The target is the chemotaxis protein CheW from Catenovulum agarivorans.

Target sequence: MNKWVAFLINDTRYCCNIQQIKEVIPYSACNPFPGSNEYAEGILNIRGEIITIISGEKLLCDKNITQQNNILIIENDRQERIGLTVDKVDRIVEFDPAEIDTGVDTTSPNTTWVIGTINDANDLTVVVDFADLAAQQSSEVE

Starting nanobody, numbered sequentially along the chain: QVQLQESGGGLVQAGGSLRLSCAASGSNFSNDSMGWYRQAPGKQREFVAISLGDATLYAGSVKGRFTISRDNAKNTVYLQMNSLEPEDTAVYYCNVVLNYRDYWGQGTQVTVSA

Modelled complex:
């Protein structure tokens, strides 16, 4: 599917394939989890499931200055889940993965999860994939 | 000039249903993301649902109860709201994004009584 969910973190637009996003929930303060990595805010119990909540601003922007209003519940194809805090959900956009420019510089200080960028009508969007992040967090919690 | 007009709000008892409509004019929006947001008094505007073509994304609090749909021939987006709860009480706003600009309707009040 060539559809992507665009969202904002610290005035930067990101997008992720819609197949990885299960739902959007309002931000809730997390229960801290000892030994968590520097990007994790903690855990939440969502309908009986314990989900690690990752700060999108810390992960992608290396900042902690913007109020985060939403959490994206992200799931890879092995049904491993995380929550990612974002400022807001923006829209659904459509583009072919072949249109992604894999060689451009971004404003993100952490490019581990970045696939590349898409330039649509002079507006730059950073394309991200969180499948491996979801796998890593599930392994660490287990 | 893009204009959005919501309708279908009102007072309903808990467990009831409403169907919101948003008629768009000034452009053809069949290839643009359209959505619904809501704002309860004293709270921030909250995401409810968005769609583009067959793709949809819902807020967790409404998933399974609300359905977003579109009629491209009428340039209209709908929100079918079932199993309404008092916490669904809010002004509901239609949104479309065109040329990276957000356009909003005036809102329609939904009030769910116990």
């Amino acid at each position: 599917m060539n559809k992507w969910v665009a969202f904002l973190i610290n005035d930067t637009r990101y997008c992720c394939n819609i197949q990885q996003i299960k739902e959007v929930i309002p931000y809730s303060a997390c229960n801290p989890f000892p030994g968590s990595n520097e990007y994790a805010e903690g855990i939440l119990n969502i309908r009986g499931e314990i989900i690690t909540i990752i700060s999108g601003e810390k992960l992608l922007c290396d900042k902690n200055i913007t109020q985060q209003n939403n959490i994206l519940i992200i799931e890879n194809d092995r049904q491993e889940r995380i929550g990612l805090t974002v400022d807001k959900v923006d829209r659904i956009v459509e583009f072919d993965p072949a249109e992604i420019d894999t060689g451009v510089d971004t404003t993100s200080p952490n490019t581990t999860w970045v696939i590349g960028t898409i330039n649509d009508a002079n507006d730059l969007t950073v394309v991200v994939d969180f499948a491996d992040l979801a796998a890593q967090q599930s392994s660490e919690v287990e | 000039q893009v204009q959005l007009q919501e309708s279908g709000g009102g007072l309903v008892q808990a467990g009831g249903s409403l169907r919101l409509s948003c008629a768009a004019s000034g452009s053809n929006f069949s290839n643009d993301s359209m959505g619904w947001y809501r704002q309860a008094p004293g709270k921030q505007r909250e995401f409810v649902a968005i769609s583009l073509g067959d793709a949809t994304l819902y807020a967790g609090s409404v998933k399974g109860r609300f359905t977003i749909s579109r009629d491209n021939a009428k340039n209209t987006v709908y929100l079918q709201m079932n199993s309404l709860e008092p916490e669904d009480t809010a002004v509901y706003y239609c949104n479309v994004v065109l040329n990276y600009r957000d356009y909003w309707g005036q809102g329609t009040q939904v009030t769910v009584s116990a």

The structures and the effect of every sequence change are computed predictions, not measurements.

The first variant puts proline in place of Tyr58, a CDR2 residue of the nanobody whose backbone hydrogen-bonds to the backbone of the target's Val24. The prediction flags it as probably far looser than the starting design. No reliable binding arrangement emerges. Proline lacks an amide hydrogen and restricts the main chain, so it likely spoils the backbone pairing. The starting sequence remains the working design.

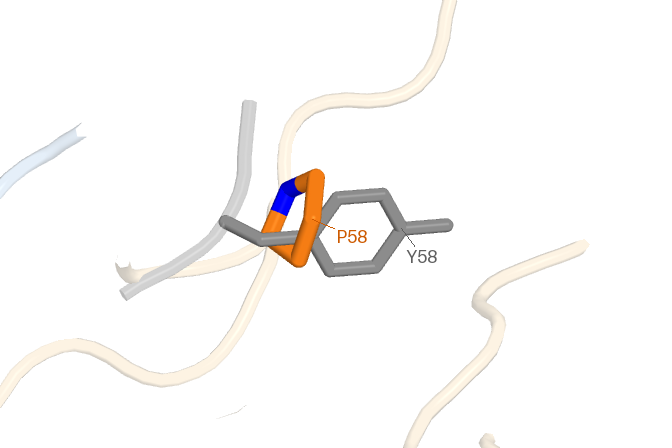
Proline in place of Tyr58, overlaid on the earlier pose, with the old side chain gray and the new one orange; target residues, blue in the close-ups, are too distant to appear here. These views use one predicted model apiece and draw its polar contacts as dashes; some don't hold up in repeat predictions, and the text doesn't count them.

Next comes valine in place of Ile50, which lies in CDR2 and rests against the target's Arg91 and Ile92. With valine there, predicted binding falls steeply. The nanobody can no longer be placed on CheW with confidence. Valine is only one carbon smaller, which suggests that this contact depends on the full reach of isoleucine.

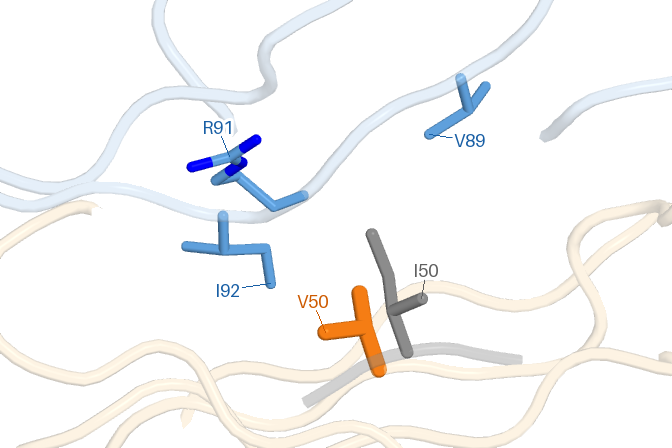
Valine in place of Ile50, beside the target's Val89, Arg91 and Ile92.

Phenylalanine in place of Ile50 offers a larger side chain to the same patch, the target's Arg91 and Ile92. Modelled binding under this substitution is severely impaired. Again there is no trustworthy complex to inspect. Since a smaller and a larger hydrophobic residue both fare badly, the site probably selects for shape as well as hydrophobicity.

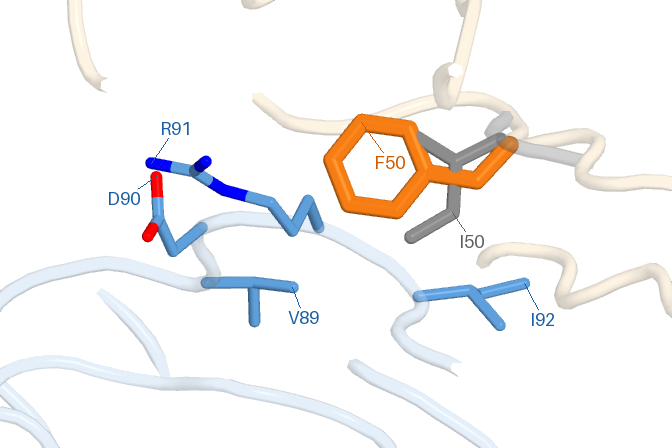
Phenylalanine in place of Ile50, with the target's Val89 through Ile92.

Further along CDR2, glutamate goes in place of Gly53, which only grazes the target's Lys3. This variant is predicted to lose affinity for CheW. The glutamate lies against Lys3 and forms a salt bridge with it, but also comes near the target's Glu94. Repulsion between the acids may offset the salt bridge, or the loop may need the backbone freedom of glycine.

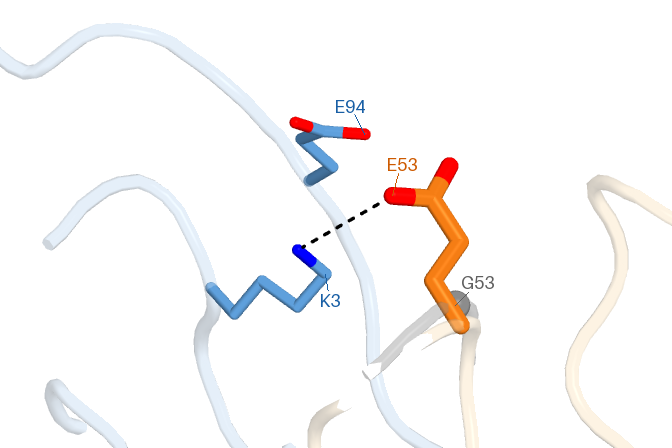
Glutamate in place of Gly53, near the target's Lys3 and Glu94.

In CDR1, tyrosine goes in place of Ser33, a residue that touches the target's Ile92 and hydrogen-bonds to its backbone. Given this substitution, the variant is expected to fall far short of the working design. Its position on the target is uncertain. Tyrosine retains a hydroxyl, but carries it at the end of a ring that is probably too long for a site so close to the target's main chain.

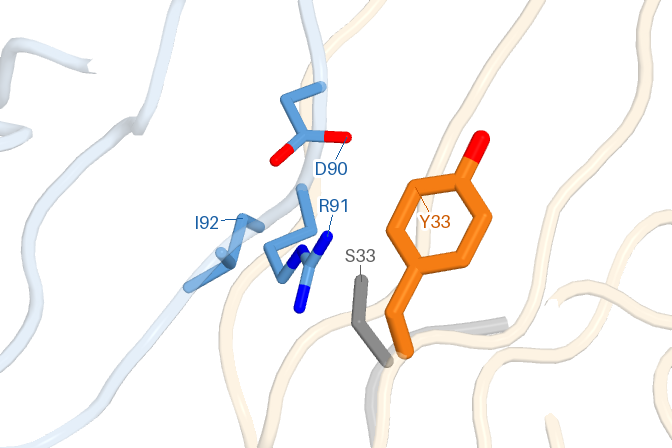
Tyrosine in place of Ser33, overlaid on the earlier pose beside the target's Asp90, Arg91 and Ile92.

The next variant combines proline in place of Ala59 with phenylalanine in place of Tyr100. Ala59, in CDR2, just brushes the target's Val24, while Tyr100, in CDR3, hydrogen-bonds to the target's Asp120 and lies against it and Ala121. The pair is flagged as probably much looser in the prediction. Phe100 keeps the packing but loses the hydrogen bond, and Pro59 still makes little contact. The nanobody also shifts: its Tyr58 unpairs from the target's Val24, and its Leu52 and Leu57 leave the target's Lys3 and Ile21, respectively. Either the missing hydroxyl or the stiffer backbone could be responsible.

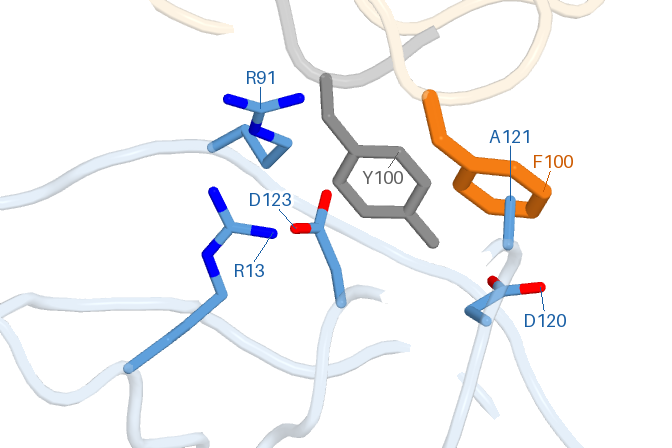
Phenylalanine in place of Tyr100, among the target's Arg13, Arg91, Asp120, Ala121 and Asp123.

Arginine in place of Leu57 changes a CDR2 side chain nestled among the target's Val5, Ile21, Glu23 and Val24. With arginine there, computed binding drops sharply. The nanobody adopts a different pose, in which Arg57 contacts the target's Ile50 and Val141 and hydrogen-bonds to the target's Thr52 and Ile50 backbone. The original, mostly hydrophobic patch probably cannot accommodate a long charged group, and the new contacts do not appear to compensate.

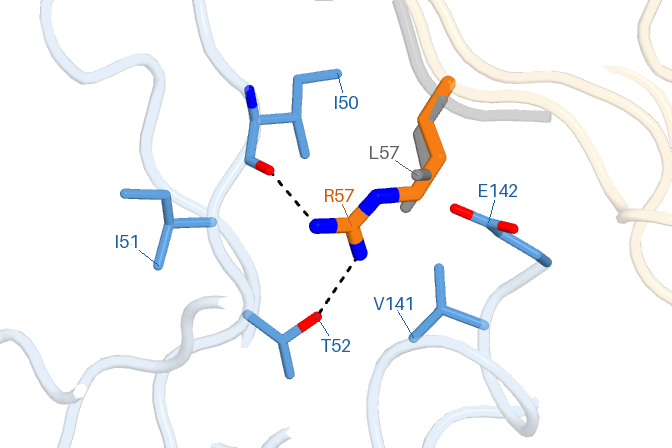
Arginine in place of Leu57, with the old binder overlaid on the new pose near the target's Ile50, Thr52 and Val141.

Back in CDR1, leucine goes in place of Ser33, the hydrogen-bond partner of the target's Ile92 backbone. Predicted binding under this substitution is badly weakened. No convincing pose is found. Leucine adds bulk and has no polar group to offer the target's main chain, and either feature could explain the loss.

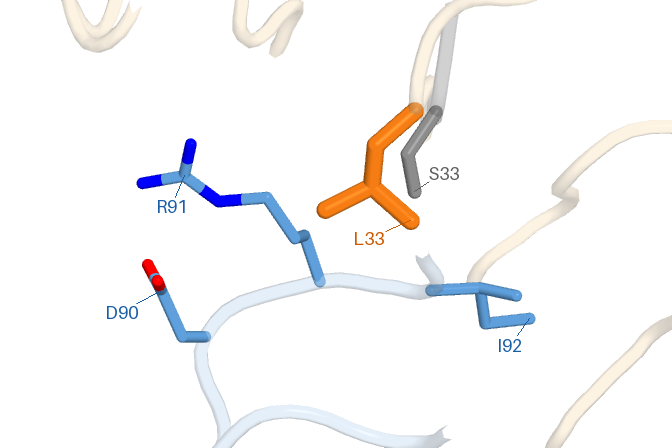
Leucine in place of Ser33, overlaid on the earlier pose with the target's Asp90, Arg91 and Ile92.

Arginine in place of Gly53 brings a positive charge to the CDR2 position that skims the target's Lys3. This variant is predicted to lose much of its affinity. Its placement is too uncertain to read contacts from. Repulsion from Lys3 may explain why it fares worse than glutamate, but losses with both charges suggest that the loop prefers glycine or has little room for a long side chain.

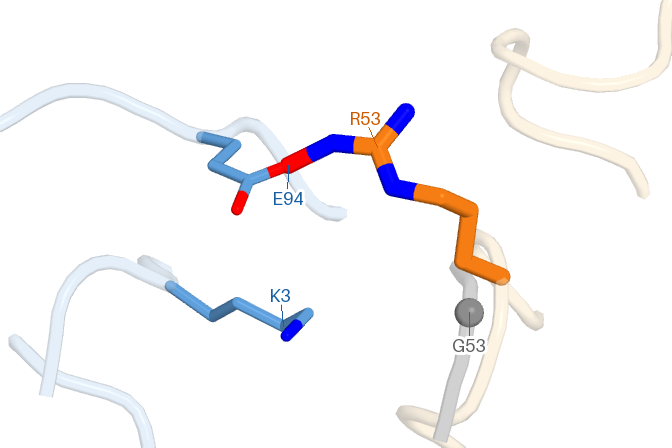
Arginine in place of Gly53, shown with the target's Lys3 and Glu94.

Threonine in place of Ser33 adds a methyl group to the CDR1 residue that meets the target's Ile92. Given threonine, the variant is expected to surpass the working design. Thr33 keeps the hydrogen bond to the Ile92 backbone and now leans on the target's Arg91, while the nanobody's Asp102 no longer sits near the like charge of the target's Asp90. Set beside tyrosine and leucine, this suggests a site that wants a short hydroxyl side chain with just a little extra packing. Thr33 joins the working design.

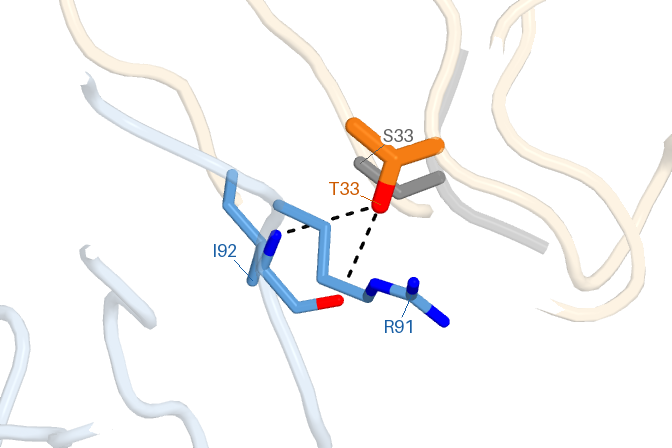
Threonine in place of Ser33, next to the target's Arg91 and Ile92.

On that background, lysine goes in place of Tyr100, which at this stage hydrogen-bonds to the backbone of the target's Asp120 and touches Ala121 and Asp123. The prediction marks this variant as probably tighter than the working design. Lys100 hydrogen-bonds to the backbone of the target's Ala121 and lies against Asp123. A flexible, positive side chain plausibly suits this acidic stretch, although no salt bridge is seen. Lys100 is carried forward with Thr33.

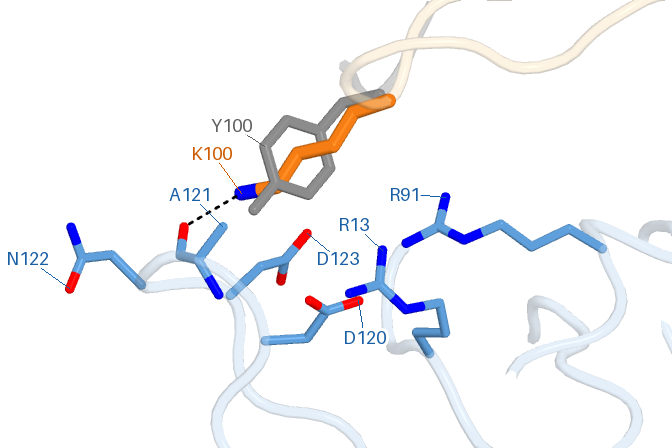
Lysine in place of Tyr100, with the target's Arg13, Arg91 and Asp120 through Asp123.

Phenylalanine in place of Leu52 enlarges a CDR2 residue that currently rests on the target's Ile92. With the ring present, predicted binding stays about level. Phe52 reaches the target's Lys3 and Glu94 as well as Ile92, and the nanobody's Lys100 picks up contact with the target's Asp120, including a hydrogen bond to its backbone. The contacts do not explain why these additions bring no clear gain. The working design keeps Leu52.

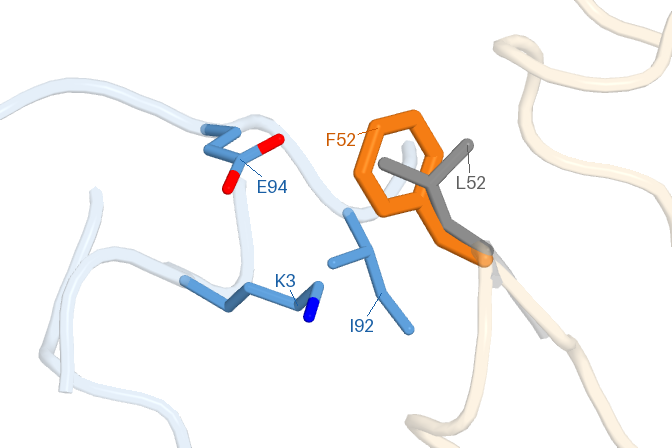
Phenylalanine in place of Leu52, beside the target's Lys3, Ile92 and Glu94.

Two CDR3 substitutions then come together, asparagine in place of Val97 and histidine in place of Lys100. Val97 sits against the target's Arg91, and Lys100 engages the target's Ala121 backbone and Asp123. Modelled binding under this pair is improved. Asn97 stays against Arg91 and adds hydrogen bonds to the side chain and backbone of the target's Asp90. His100 settles among the target's Arg13, Arg91, Asp120 and Asp123, hydrogen-bonding to Arg13, Asp90 and both the side chain and backbone of Asp120. Elsewhere, the nanobody's Leu52 regains the target's Lys3, and its Asn99 meets the target's Ala121.

Compact side chains that can both donate and accept hydrogen bonds probably suit this mixture of acidic and basic residues. Neither substitution is tested alone, so the gain belongs to the pair, and both enter the working design.

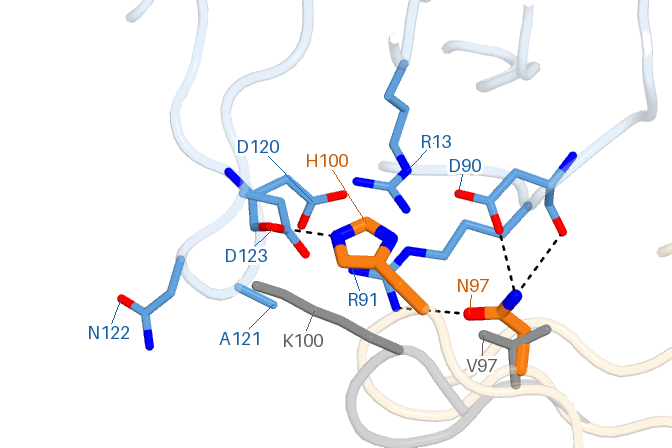
Asparagine in place of Val97 and histidine in place of Lys100, among the target's Arg13, Asp90, Arg91 and Asp120 through Asp123.

Arginine in place of Ser51 alters a CDR2 residue with only a glancing contact to the target's Ile92. This variant is predicted to give up affinity. Arg51 itself hardly engages the target, but the nanobody's Asp54 loses a salt bridge to the target's Lys3. In CDR3, Asn99 leaves the target's Ala121, His100 loses its hydrogen bond to the target's Arg13, and Asp102 again approaches the target's Asp90. The cost therefore looks indirect, perhaps arising as the loops adjust around a bulky residue.

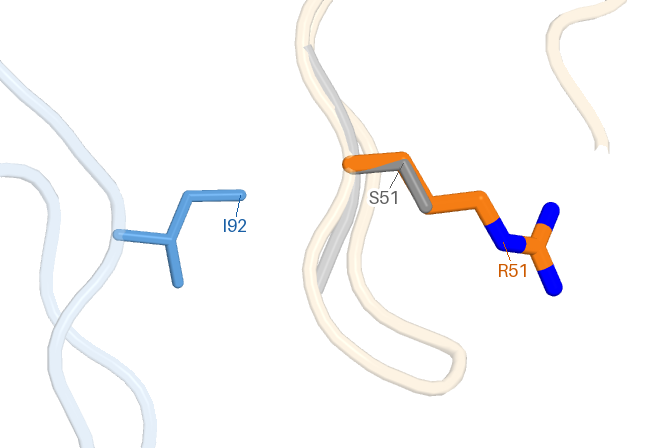
Arginine in place of Ser51, near the target's Ile92.

Alanine in place of Ser51 removes the hydroxyl at the same position on the fringe of the target's Ile92. Given alanine, the variant is expected to roughly equal the working design. Ala51 remains peripheral, and the salt bridge from the nanobody's Asp54 to the target's Lys3 disappears here too. That suggests neither the hydroxyl nor the salt bridge is essential, and that the penalty for arginine arises elsewhere. Ser51 is retained.

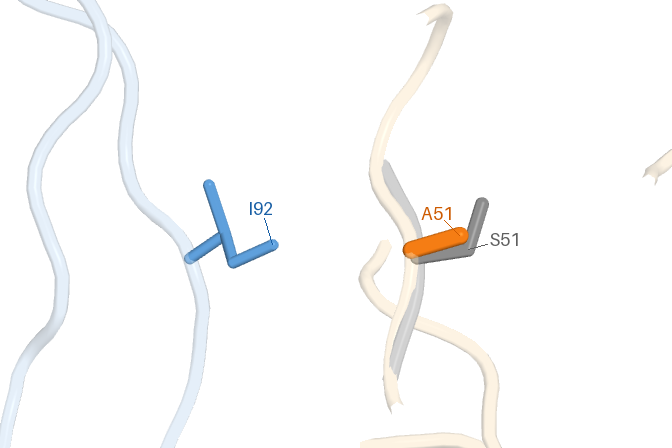
Alanine in place of Ser51, with the target's Ile92.

Valine in place of Ala59 puts a branched side chain where CDR2 lightly meets the target's Val24. The prediction flags it as probably far looser than the working design. Val59 reaches the target's Pro26, and the nanobody's Leu52 and His100 gain contact with the target's Val93 and Ala121, respectively. However, Tyr58 loses its backbone pairing with the target's Val24, Leu57 leaves the target's Glu23, and Asn97 loses its bond to the target's Asp90 backbone. The added bulk likely pries the paired backbones apart. The same pairing disappears in the earlier variant containing Pro59, and Ala59 stays.

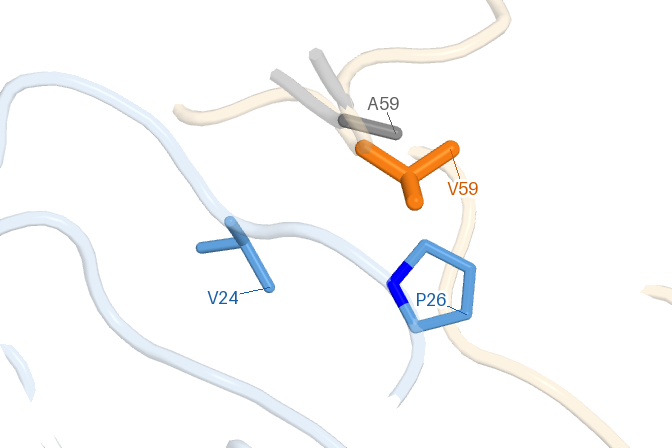
Valine in place of Ala59, beside the target's Val24 and Pro26.

The best design overall carries threonine in place of Ser33, asparagine in place of Val97 and histidine in place of Tyr100. It is predicted to bind far better than the starting nanobody, and its interface is modelled with confidence.

Final sequence: QVQLQESGGGLVQAGGSLRLSCAASGSNFSNDTMGWYRQAPGKQREFVAISLGDATLYAGSVKGRFTISRDNAKNTVYLQMNSLEPEDTAVYYCNVNLNHRDYWGQGTQVTVSA

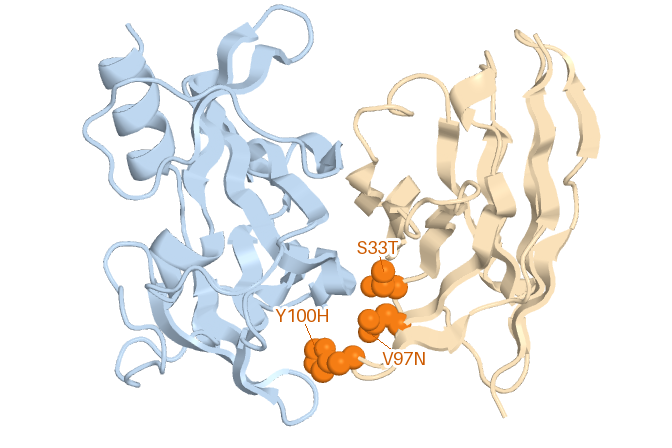
The whole final complex, with the target pale blue, the nanobody pale orange and the side chains that differ from the start as orange spheres.

Against this target, the predictions favor a binder that satisfies exposed main chain and fits the neighboring hydrophobic surface closely. The backbones of the nanobody's Tyr58 and Gly60 pair with the target's Val24, and its Lys63 bonds to the target's Lys22 backbone. Alongside, Phe47 and Leu57 cover the patch around the target's Val24, while Ile50 and Leu52 rest on the target's Ile92. Binder position 33 does best with a short hydroxyl side chain, preferably threonine. Facing the target's Arg13, Asp90, Arg91 and Asp120, the favored CDR3 combination is the polar pair Asn97 and His100.

The predictions tolerate phenylalanine at binder position 52 and alanine at 51, without rewarding either. They disfavor resizing Ile50, putting bulk at 33, placing arginine at 51 or 57, and replacing Gly53 with a long charged residue. They also disfavor proline at 58 and valine at 59, where preserving the backbone pairing appears to matter more than adding side-chain contact.